# Fitting a nanobody to an HMA domain protein

A protein surface that mixes charged and oily side chains poses a double problem. A binder gains by shielding hydrocarbon from water, but it pays for every charge it buries without a partner. The target here, an HMA domain-containing protein from Candidatus Marinimicrobia, is rich in both kinds of residue.

Target sequence: MEKYTFNVEKMTCDGCVARVKAAAESVEHVQHVVVDRSKKLLTLESEIDPSVKIVEQVTAIGYPTEIKTGLFKKLFS

Starting nanobody (VHH): QVQLQESGGGSVQPGGSLTLSCAASGYGFIRLVTGWFRQAPGKENEGVAAILISDGATTYADSVKGRFTISRDNAKDTVYLRMNSLKPEDTAIYYCASLFLDRETGRDYKYWGQGTQVTVSS

Structure prediction before any mutation:
Amino acid sequence: MEKYTFNVEKMTCDGCVARVKAAAESVEHVQHVVVDRSKKLLTLESEIDPSVKIVEQVTAIGYPTEIKTGLFKKLFS
Amino acid sequence: QVQLQESGGGSVQPGGSLTLSCAASGYGFIRLVTGWFRQAPGKENEGVAAILISDGATTYADSVKGRFTISRDNAKDTVYLRMNSLKPEDTAIYYCASLFLDRETGRDYKYWGQGTQVTVSS
């Protein structure tokens, strides 16, 4: 079980937060989804790296999303 | 497919400067993070600096802080390493590496350049 963090843009309302959370939860193996609108962060846990599906699903519903999790660590490993 | 092209290596005297470039080409990918690594004779490969493509956040090895600056030009898909105040111990083959996201398969992958020699000697 690994923790993943994403930057999410354009969440201008509480309804936006609910939509982003639902989209992230729709991705297989994703658990413990937390959306922080003020920090523009989406955090979640998964046993399988969900990053591409998360970026695709959340961007597709109108919220541009980028991977923030462990990119330096992945590069240097 | 993706390709990385490094350039800018060469020989300089101690105290000199060089700027390395790492250009990505190809299609069907998102470039996530790019870094520079180096390998001196008889030593293990070590990370030197890296930059997040999206927001420009950087990290540096302690041995190069204050002397090296990593930057990016997203319009050209190019990452730069400006190396100032070069020392003989900076002599190494410098490699660019990037983590890419394949838009079609959804998988990330690391791709390495061929390397460029930097030699610092009097």

All structures and outcomes below are predictions from a model, and none has been checked by experiment. Residues are numbered sequentially along each chain, without an antibody numbering scheme. Each round mutates the reference, meaning the best nanobody so far. The first reference is the starting design, which the model cannot place reliably on the target.

## The CDR loops

What does p.Ser54Thr do in CDR2? Predicted binding stays about the same. Threonine keeps the hydroxyl and adds a methyl group, but neither version has a dependable position on the target, so there are no contacts to compare.

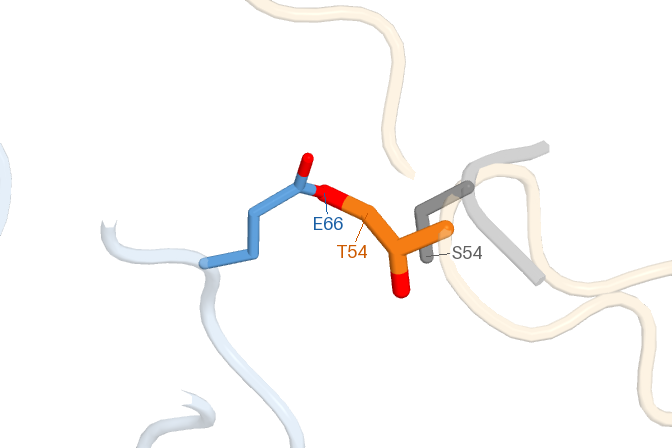
The site of p.Ser54Thr near target Glu66, with the old side chain in gray, the new one in orange and the target in blue. Only one of the repeated predictions is pictured each time, with dashes for its possible hydrogen bonds; the discussion ignores those that don't recur across predictions.

How does p.Leu32Phe/p.Thr34Asn/p.Leu52Trp/p.Gly106Ile fare? This variant is predicted to bind worse. It adds bulk to all three CDRs and still finds no settled orientation, so contacts cannot explain the decline.

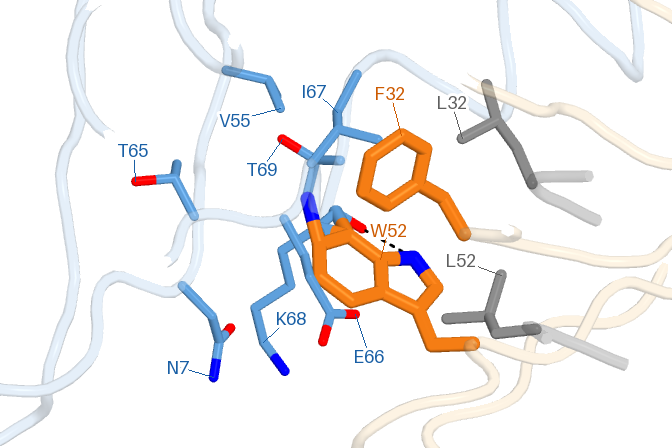
The p.Leu52Trp and p.Leu32Phe sites with target Asn7, Val55 and Thr65 through Thr69.

What about p.Thr58Tyr alone? The model sees essentially no change in binding. An aromatic ring at this CDR2 position leaves the placement as uncertain as before.

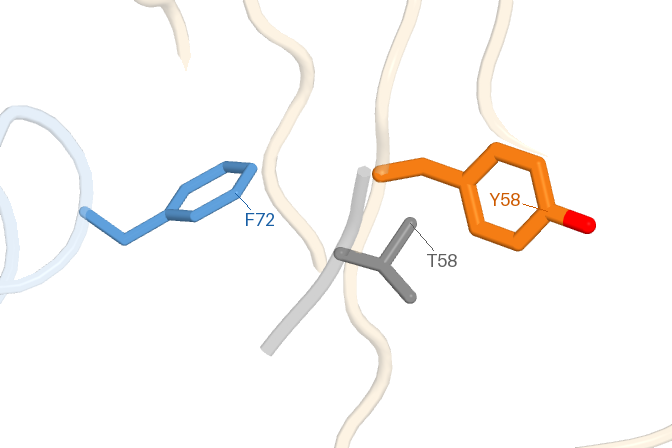
A close-up of p.Thr58Tyr with target Phe72.

And p.Leu52Ile/p.Ala57Asp/p.Thr58Tyr/p.Thr105Arg? The combination is predicted to bind better and becomes the reference. A defined complex now emerges. Binder Ile52 rests against target Lys68, Leu71 and Phe72, while binder Asp57 lies along Lys68 and forms a salt bridge with it. Binder Tyr58 only grazes Phe72, and Arg105 in CDR3 makes no lasting contact. Hydrocarbon against the target's C-terminal helix and an acid beside its lysine make chemical sense, although no single mutation can be credited.

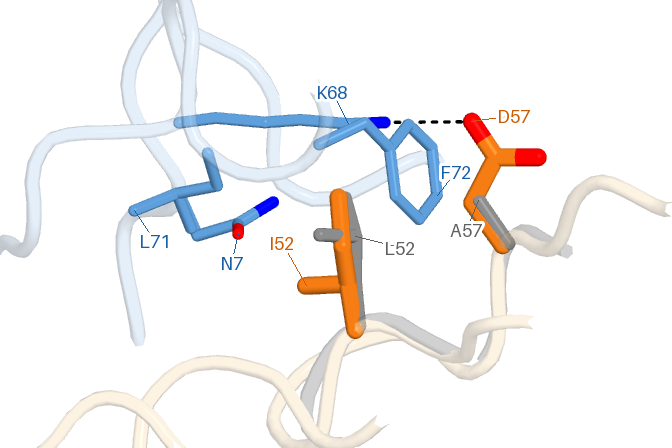
The p.Leu52Ile and p.Ala57Asp sites with target Asn7, Lys68, Leu71 and Phe72, the old binder laid onto the new pose.

## The target's helix and neighboring strands

What follows from p.Leu32Asp/p.Ala50Pro/p.Leu99Met/p.Leu101Phe? Predicted binding is far worse, and the defined complex is lost. In the reference, binder Leu32 touches target Glu66 and Leu71, Ala50 sits against target Phe72 and Phe76, Leu99 meets target Lys74, and Leu101 brushes Glu66. An aspartate near Glu66 could be repelled, and a proline could distort the binder strand facing the phenylalanines, but this round cannot separate the causes.

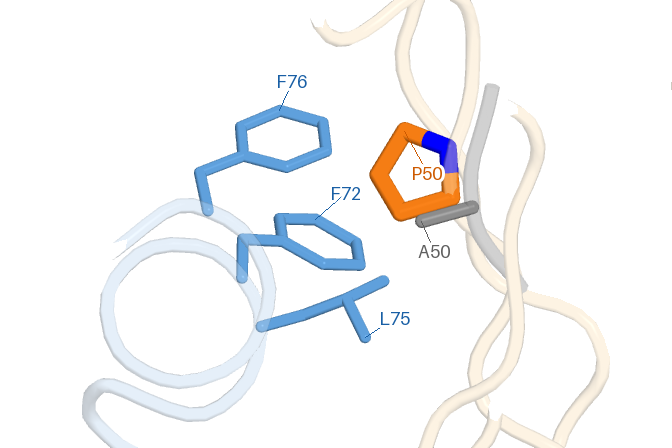
A close-up of p.Ala50Pro with target Phe72, Leu75 and Phe76.

How does p.Ser54Thr behave in the present reference? It is predicted to bind better, and it is carried forward. Binder Ser54 touches target Asn7 and hydrogen-bonds to it. Threonine gives up that bond but nestles against target Asn7, Glu9 and Lys40, while binder Ile52 loses touch with Lys68. The broader contact may account for the gain. A mutation that is neutral in a poorly placed binder can evidently matter once there is an interface around it.

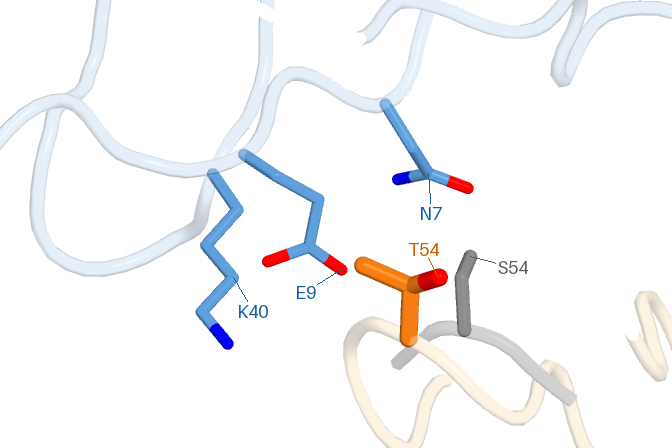
A close-up of p.Ser54Thr with target Asn7, Glu9 and Lys40.

Where does p.Thr54Arg/p.Asp57Gly/p.Leu99Met/p.Leu101Ile lead? The variant is expected to bind far worse. No reliable complex remains. Glycine removes the salt bridge to target Lys68, and arginine brings a long cation to the spot where threonine fits beside target Lys40. The CDR3 mutations also alter binder Leu99, which lies against target Lys74 and Leu75, and Leu101 at the edge of Glu66. Any of these could contribute.

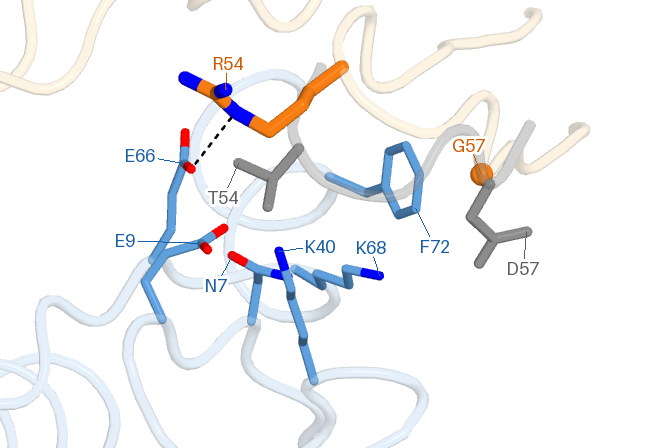
The p.Thr54Arg and p.Asp57Gly sites with target Asn7, Glu9, Lys40, Glu66, Lys68 and Phe72.

What does p.Leu32Pro do in CDR1? The model predicts far better binding, making this the new reference. Proline touches the same target residues as leucine, Glu66 and Leu71, so its own contacts do not explain the gain. Elsewhere, binder Thr54 acquires a hydrogen bond to target Glu9, Arg103 reaches target Val55, and Leu99 lets go of target Leu75. Proline restricts the backbone, and it may hold CDR1 in a shape that seats the other loops better.

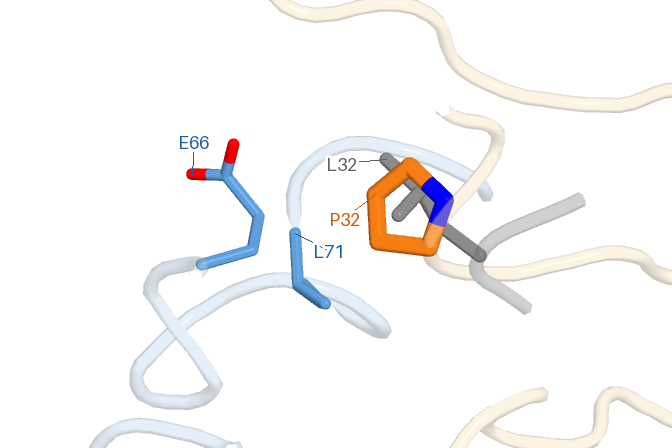
A close-up of p.Leu32Pro with target Glu66 and Leu71.

## CDR2 and the base of CDR3

How does p.Ile52Leu/p.Thr54Asp/p.Asp55Asn/p.Arg103Glu compare? Far worse binding is predicted. The model can no longer place the nanobody, and the charges suggest why. Binder Asp55 pairs with target Lys68 and hydrogen-bonds to Asn7, and asparagine lacks its charge. Binder Arg103 pairs with target Glu66 and leans on target Val52 and Val55, whereas glutamate would face a like charge. So would Asp54 beside target Glu9. Leu52 also changes the shape presented to target Leu71 and Phe72, and the individual costs are unknown.

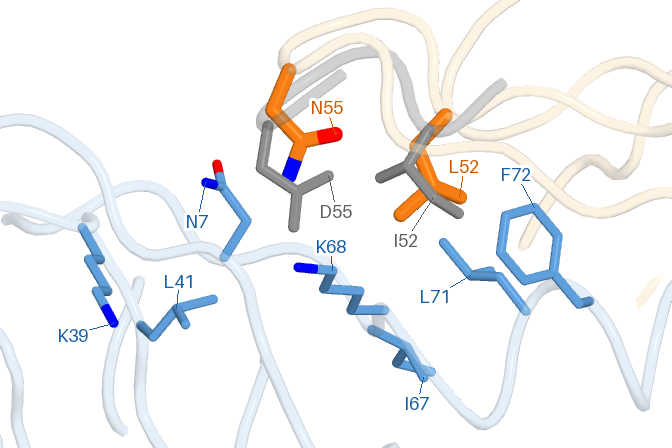
The p.Ile52Leu and p.Asp55Asn sites with target residues including Asn7, Lys68, Leu71 and Phe72.

What happens on going back with p.Thr54Ser? Binding is predicted to be about equal, and the reference keeps threonine. Serine retains the contact with target Asn7 and the hydrogen bond to Glu9. It loses the packing against Glu9 and Lys40 but adds a backbone hydrogen bond with Lys40. With Pro32 in the binder, the methyl group seems dispensable, perhaps because either hydroxyl can now reach Glu9.

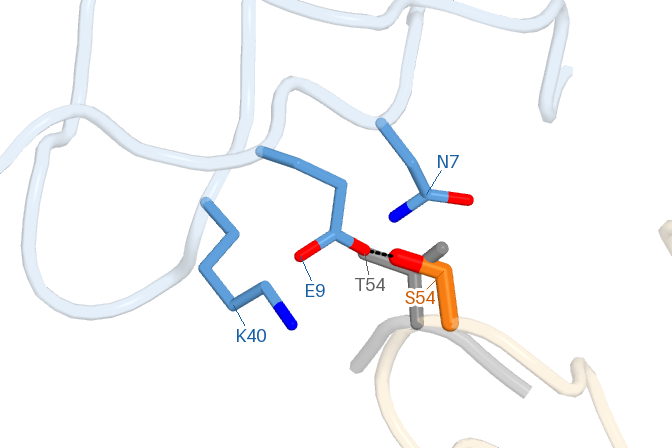
A close-up of p.Thr54Ser with target Asn7, Glu9 and Lys40.

What is the effect of p.Ile51Trp? This nanobody is predicted to bind far worse. Binder Ile51 hardly reaches target Phe72, yet its replacement leaves no trustworthy complex. This position commonly points into a nanobody's own core, so a large indole may displace binder Ala50 and Ile52, which both press on the target's helix.

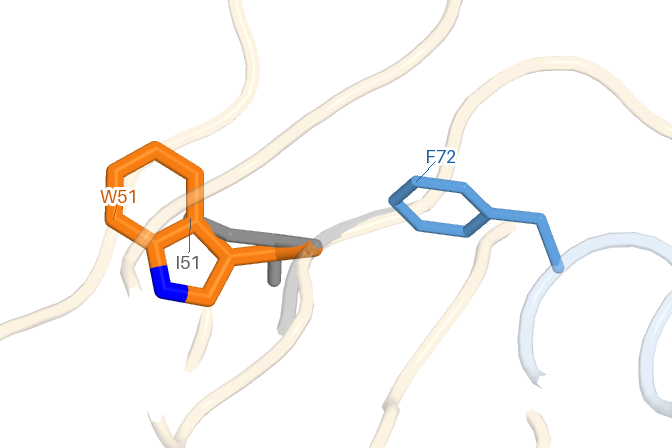
The p.Ile51Trp variant laid onto the reference pose, with target Phe72.

And p.Ser98Asn, at the start of CDR3? Computed binding is again far worse. Binder Ser98 only skims target Leu75, which is too little contact to explain why the complex loses its definition. The larger amide may disturb the way CDR3 folds against the rest of the nanobody.

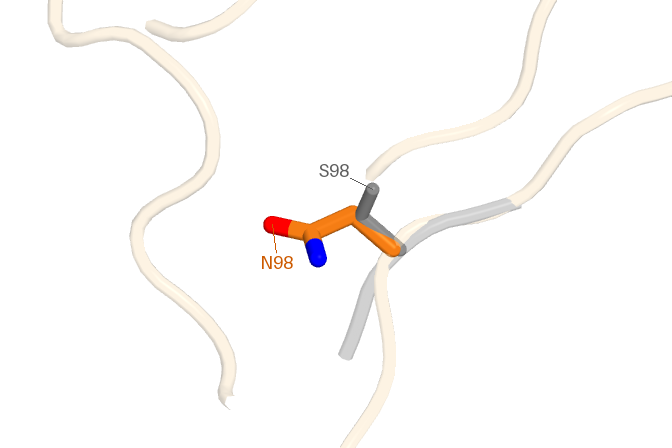
The p.Ser98Asn variant laid onto the reference pose, with no target residue close enough to be drawn.

What comes of p.Asp55Glu? The prediction is for far worse binding. Binder Asp55 engages target Asn7 and Lys68 together, while the glutamate variant has no stable placement. Since the charge is unchanged, geometry is the likely cause. An extra methylene may carry the carboxylate past its partners or upset the CDR2 turn.

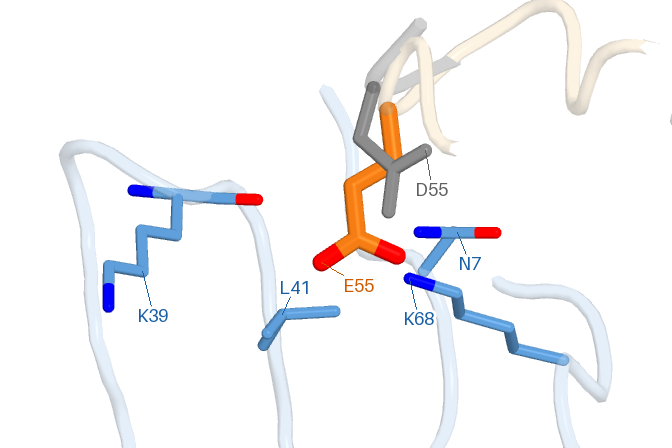
The p.Asp55Glu variant laid onto the reference pose, with target Asn7, Lys39, Leu41 and Lys68.

How does p.Thr54Ile/p.Asp57Met/p.Tyr58His/p.Leu99Phe turn out? It is predicted to bind far worse, although it keeps a defined complex. Binder Ile54 touches target Asn7 and Glu66 but cannot hydrogen-bond to Glu9. Met57 lies on target Phe72, giving up the salt bridge to Lys68. His58 still grazes Phe72, and Phe99 still meets target Lys74. Binder Asp55 also loses its hydrogen bond to Asn7, and both Leu101 and Arg103 lose their interactions with Glu66. The new oily contacts apparently cannot make up for the polar ones.

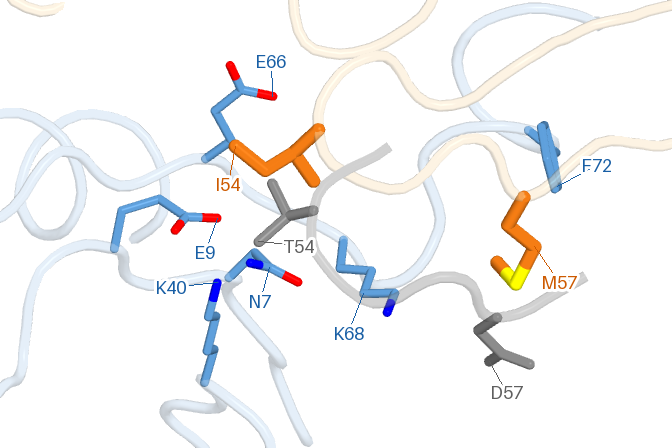
The p.Thr54Ile and p.Asp57Met sites with target Asn7, Glu9, Lys40, Glu66, Lys68 and Phe72.

What about p.Asp55Pro? The model expects far worse binding. Proline can supply neither the hydrogen bond to target Asn7 nor the salt bridge to Lys68, and no reliable complex forms. It may also bend the turn unfavorably. Taken with the glutamate result, this suggests that the site needs both the charge and the shape of aspartate.

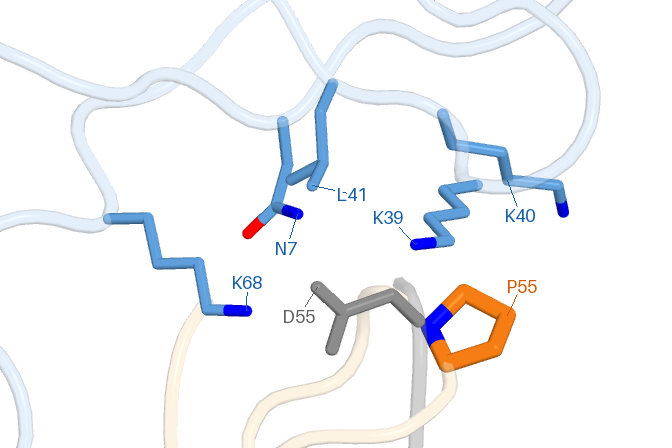
The p.Asp55Pro variant laid onto the reference pose, with target Asn7, Lys39, Lys40, Leu41 and Lys68.

## Along the C-terminal helix

What results from p.Val33Trp/p.Asp55Asn/p.Thr59Phe/p.Arg103Leu? Predicted binding becomes far worse, and the placement is uncertain. Binder Val33 fits against target Leu71, Phe72 and Leu75, and Thr59 against Phe72 and Phe76, so large rings may simply have no room. The same variant removes the charges that pair with target Lys68 and Glu66, which leaves the blame undivided.

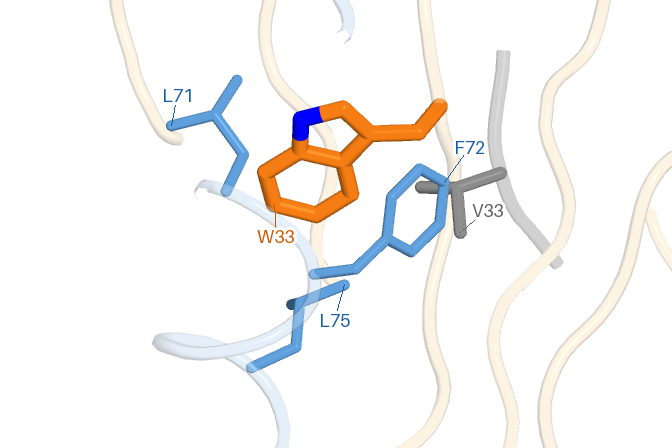
A close-up of p.Val33Trp with target Leu71, Phe72 and Leu75.

How does p.Pro32Leu/p.Ile51Thr/p.Asp55Glu/p.Lys110Arg fare? It too is predicted to bind far worse, with no dependable complex. It undoes the favorable proline and includes Glu55, which is very costly alone. Binder Lys110 rests on target Leu75 and hydrogen-bonds to the backbone of Leu75 and Ser77, where an amine suits the carbonyls at the end of a helix. Whether arginine could do that job, or threonine could replace Ile51, cannot be judged here.

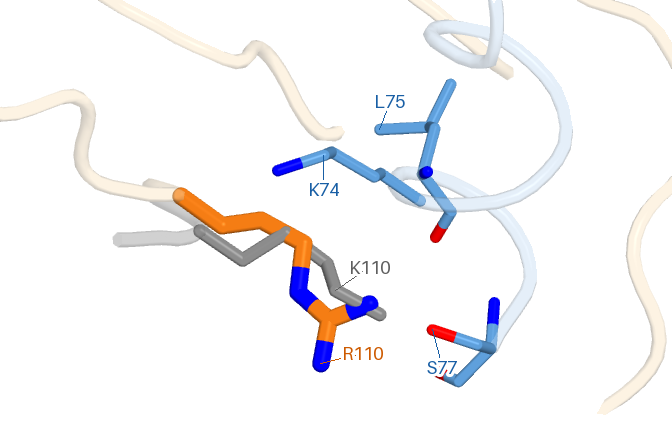
The p.Lys110Arg site with target Lys74, Leu75 and Ser77, the variant laid onto the reference pose.

What does p.Tyr58Leu change? The variant is predicted to bind worse. Both side chains make only glancing contact with target Phe72, so the interface offers no clear explanation. Tyrosine may help support CDR2 itself.

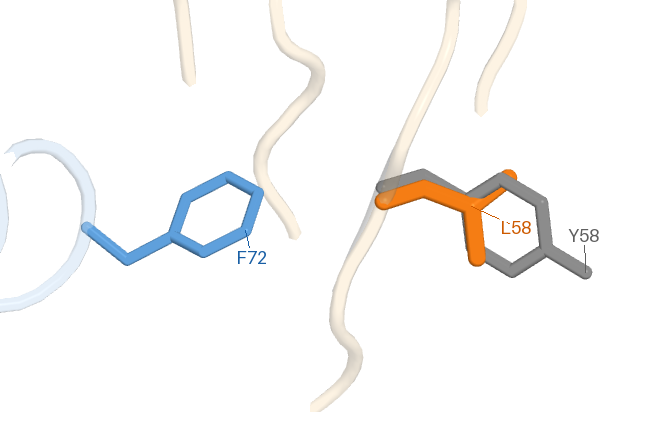
A close-up of p.Tyr58Leu with target Phe72.

And p.Tyr58Pro? Worse binding is predicted here as well. Proline likewise just brushes target Phe72, while binder Ile52 regains contact with target Lys68 and Thr54 loses its hydrogen bond to Glu9. That pattern suggests a small shift of CDR2, consistent with an indirect role for the tyrosine.

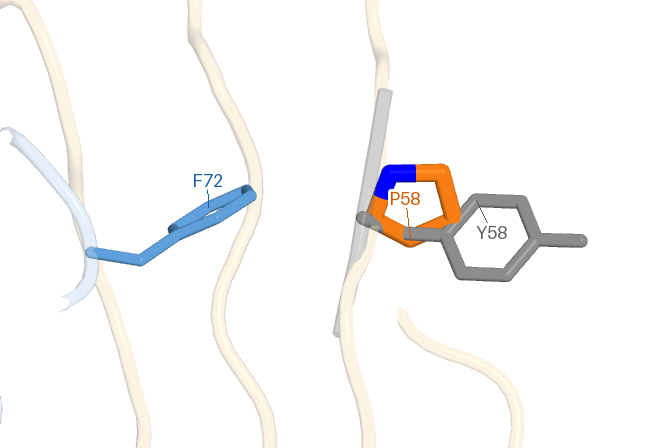
A close-up of p.Tyr58Pro with target Phe72.

## What this target wants

The best design carries p.Leu32Pro/p.Leu52Ile/p.Ser54Thr/p.Ala57Asp/p.Thr58Tyr/p.Thr105Arg. It is predicted to bind far better than the starting nanobody, with a confidently modelled interface.

Its sequence: QVQLQESGGGSVQPGGSLTLSCAASGYGFIRPVTGWFRQAPGKENEGVAAIIITDGDYTYADSVKGRFTISRDNAKDTVYLRMNSLKPEDTAIYYCASLFLDRERGRDYKYWGQGTQVTVSS

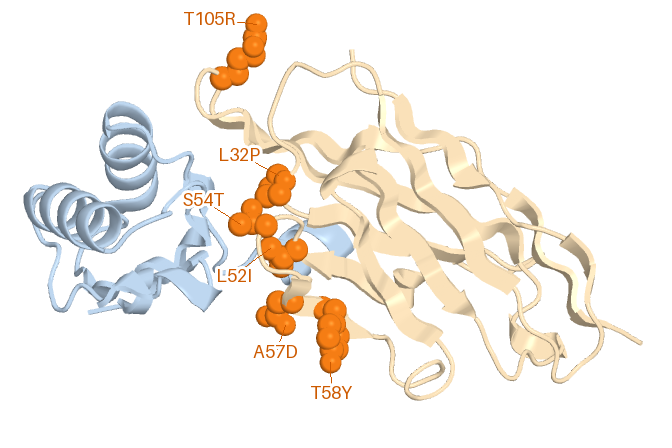
The whole final complex, with the target in pale blue, the binder in pale orange and the side chains that differ from the start as orange spheres.

The predictions favor a snug, largely nonpolar surface over target Leu71, Phe72, Leu75 and Phe76. The binder supplies it through Pro32, Val33, Ala50, Ile52, Thr59 and framework Phe37, with proline at position 32 giving the largest isolated gain.

Around that patch, they favor matched polar partners. Binder Asp55 and Asp57 flank target Lys68, with Asp55 also reaching Asn7, and a small hydroxyl side chain at binder position 54 serves target Glu9. In CDR3, Arg103 pairs with target Glu66 beside Leu101, Asp108 pairs with target Lys74 beside Leu99, and Lys110 caps the end of the helix. These CDR3 preferences rest on the modelled contacts, since none of these residues is mutated alone.

The predictions argue against replacing binder Asp55, even with glutamate, and against trading the polar contacts for oily ones. They also discourage enlarging Ile51 or Ser98, or swapping Tyr58 for leucine or proline, even though these binder residues scarcely meet the target.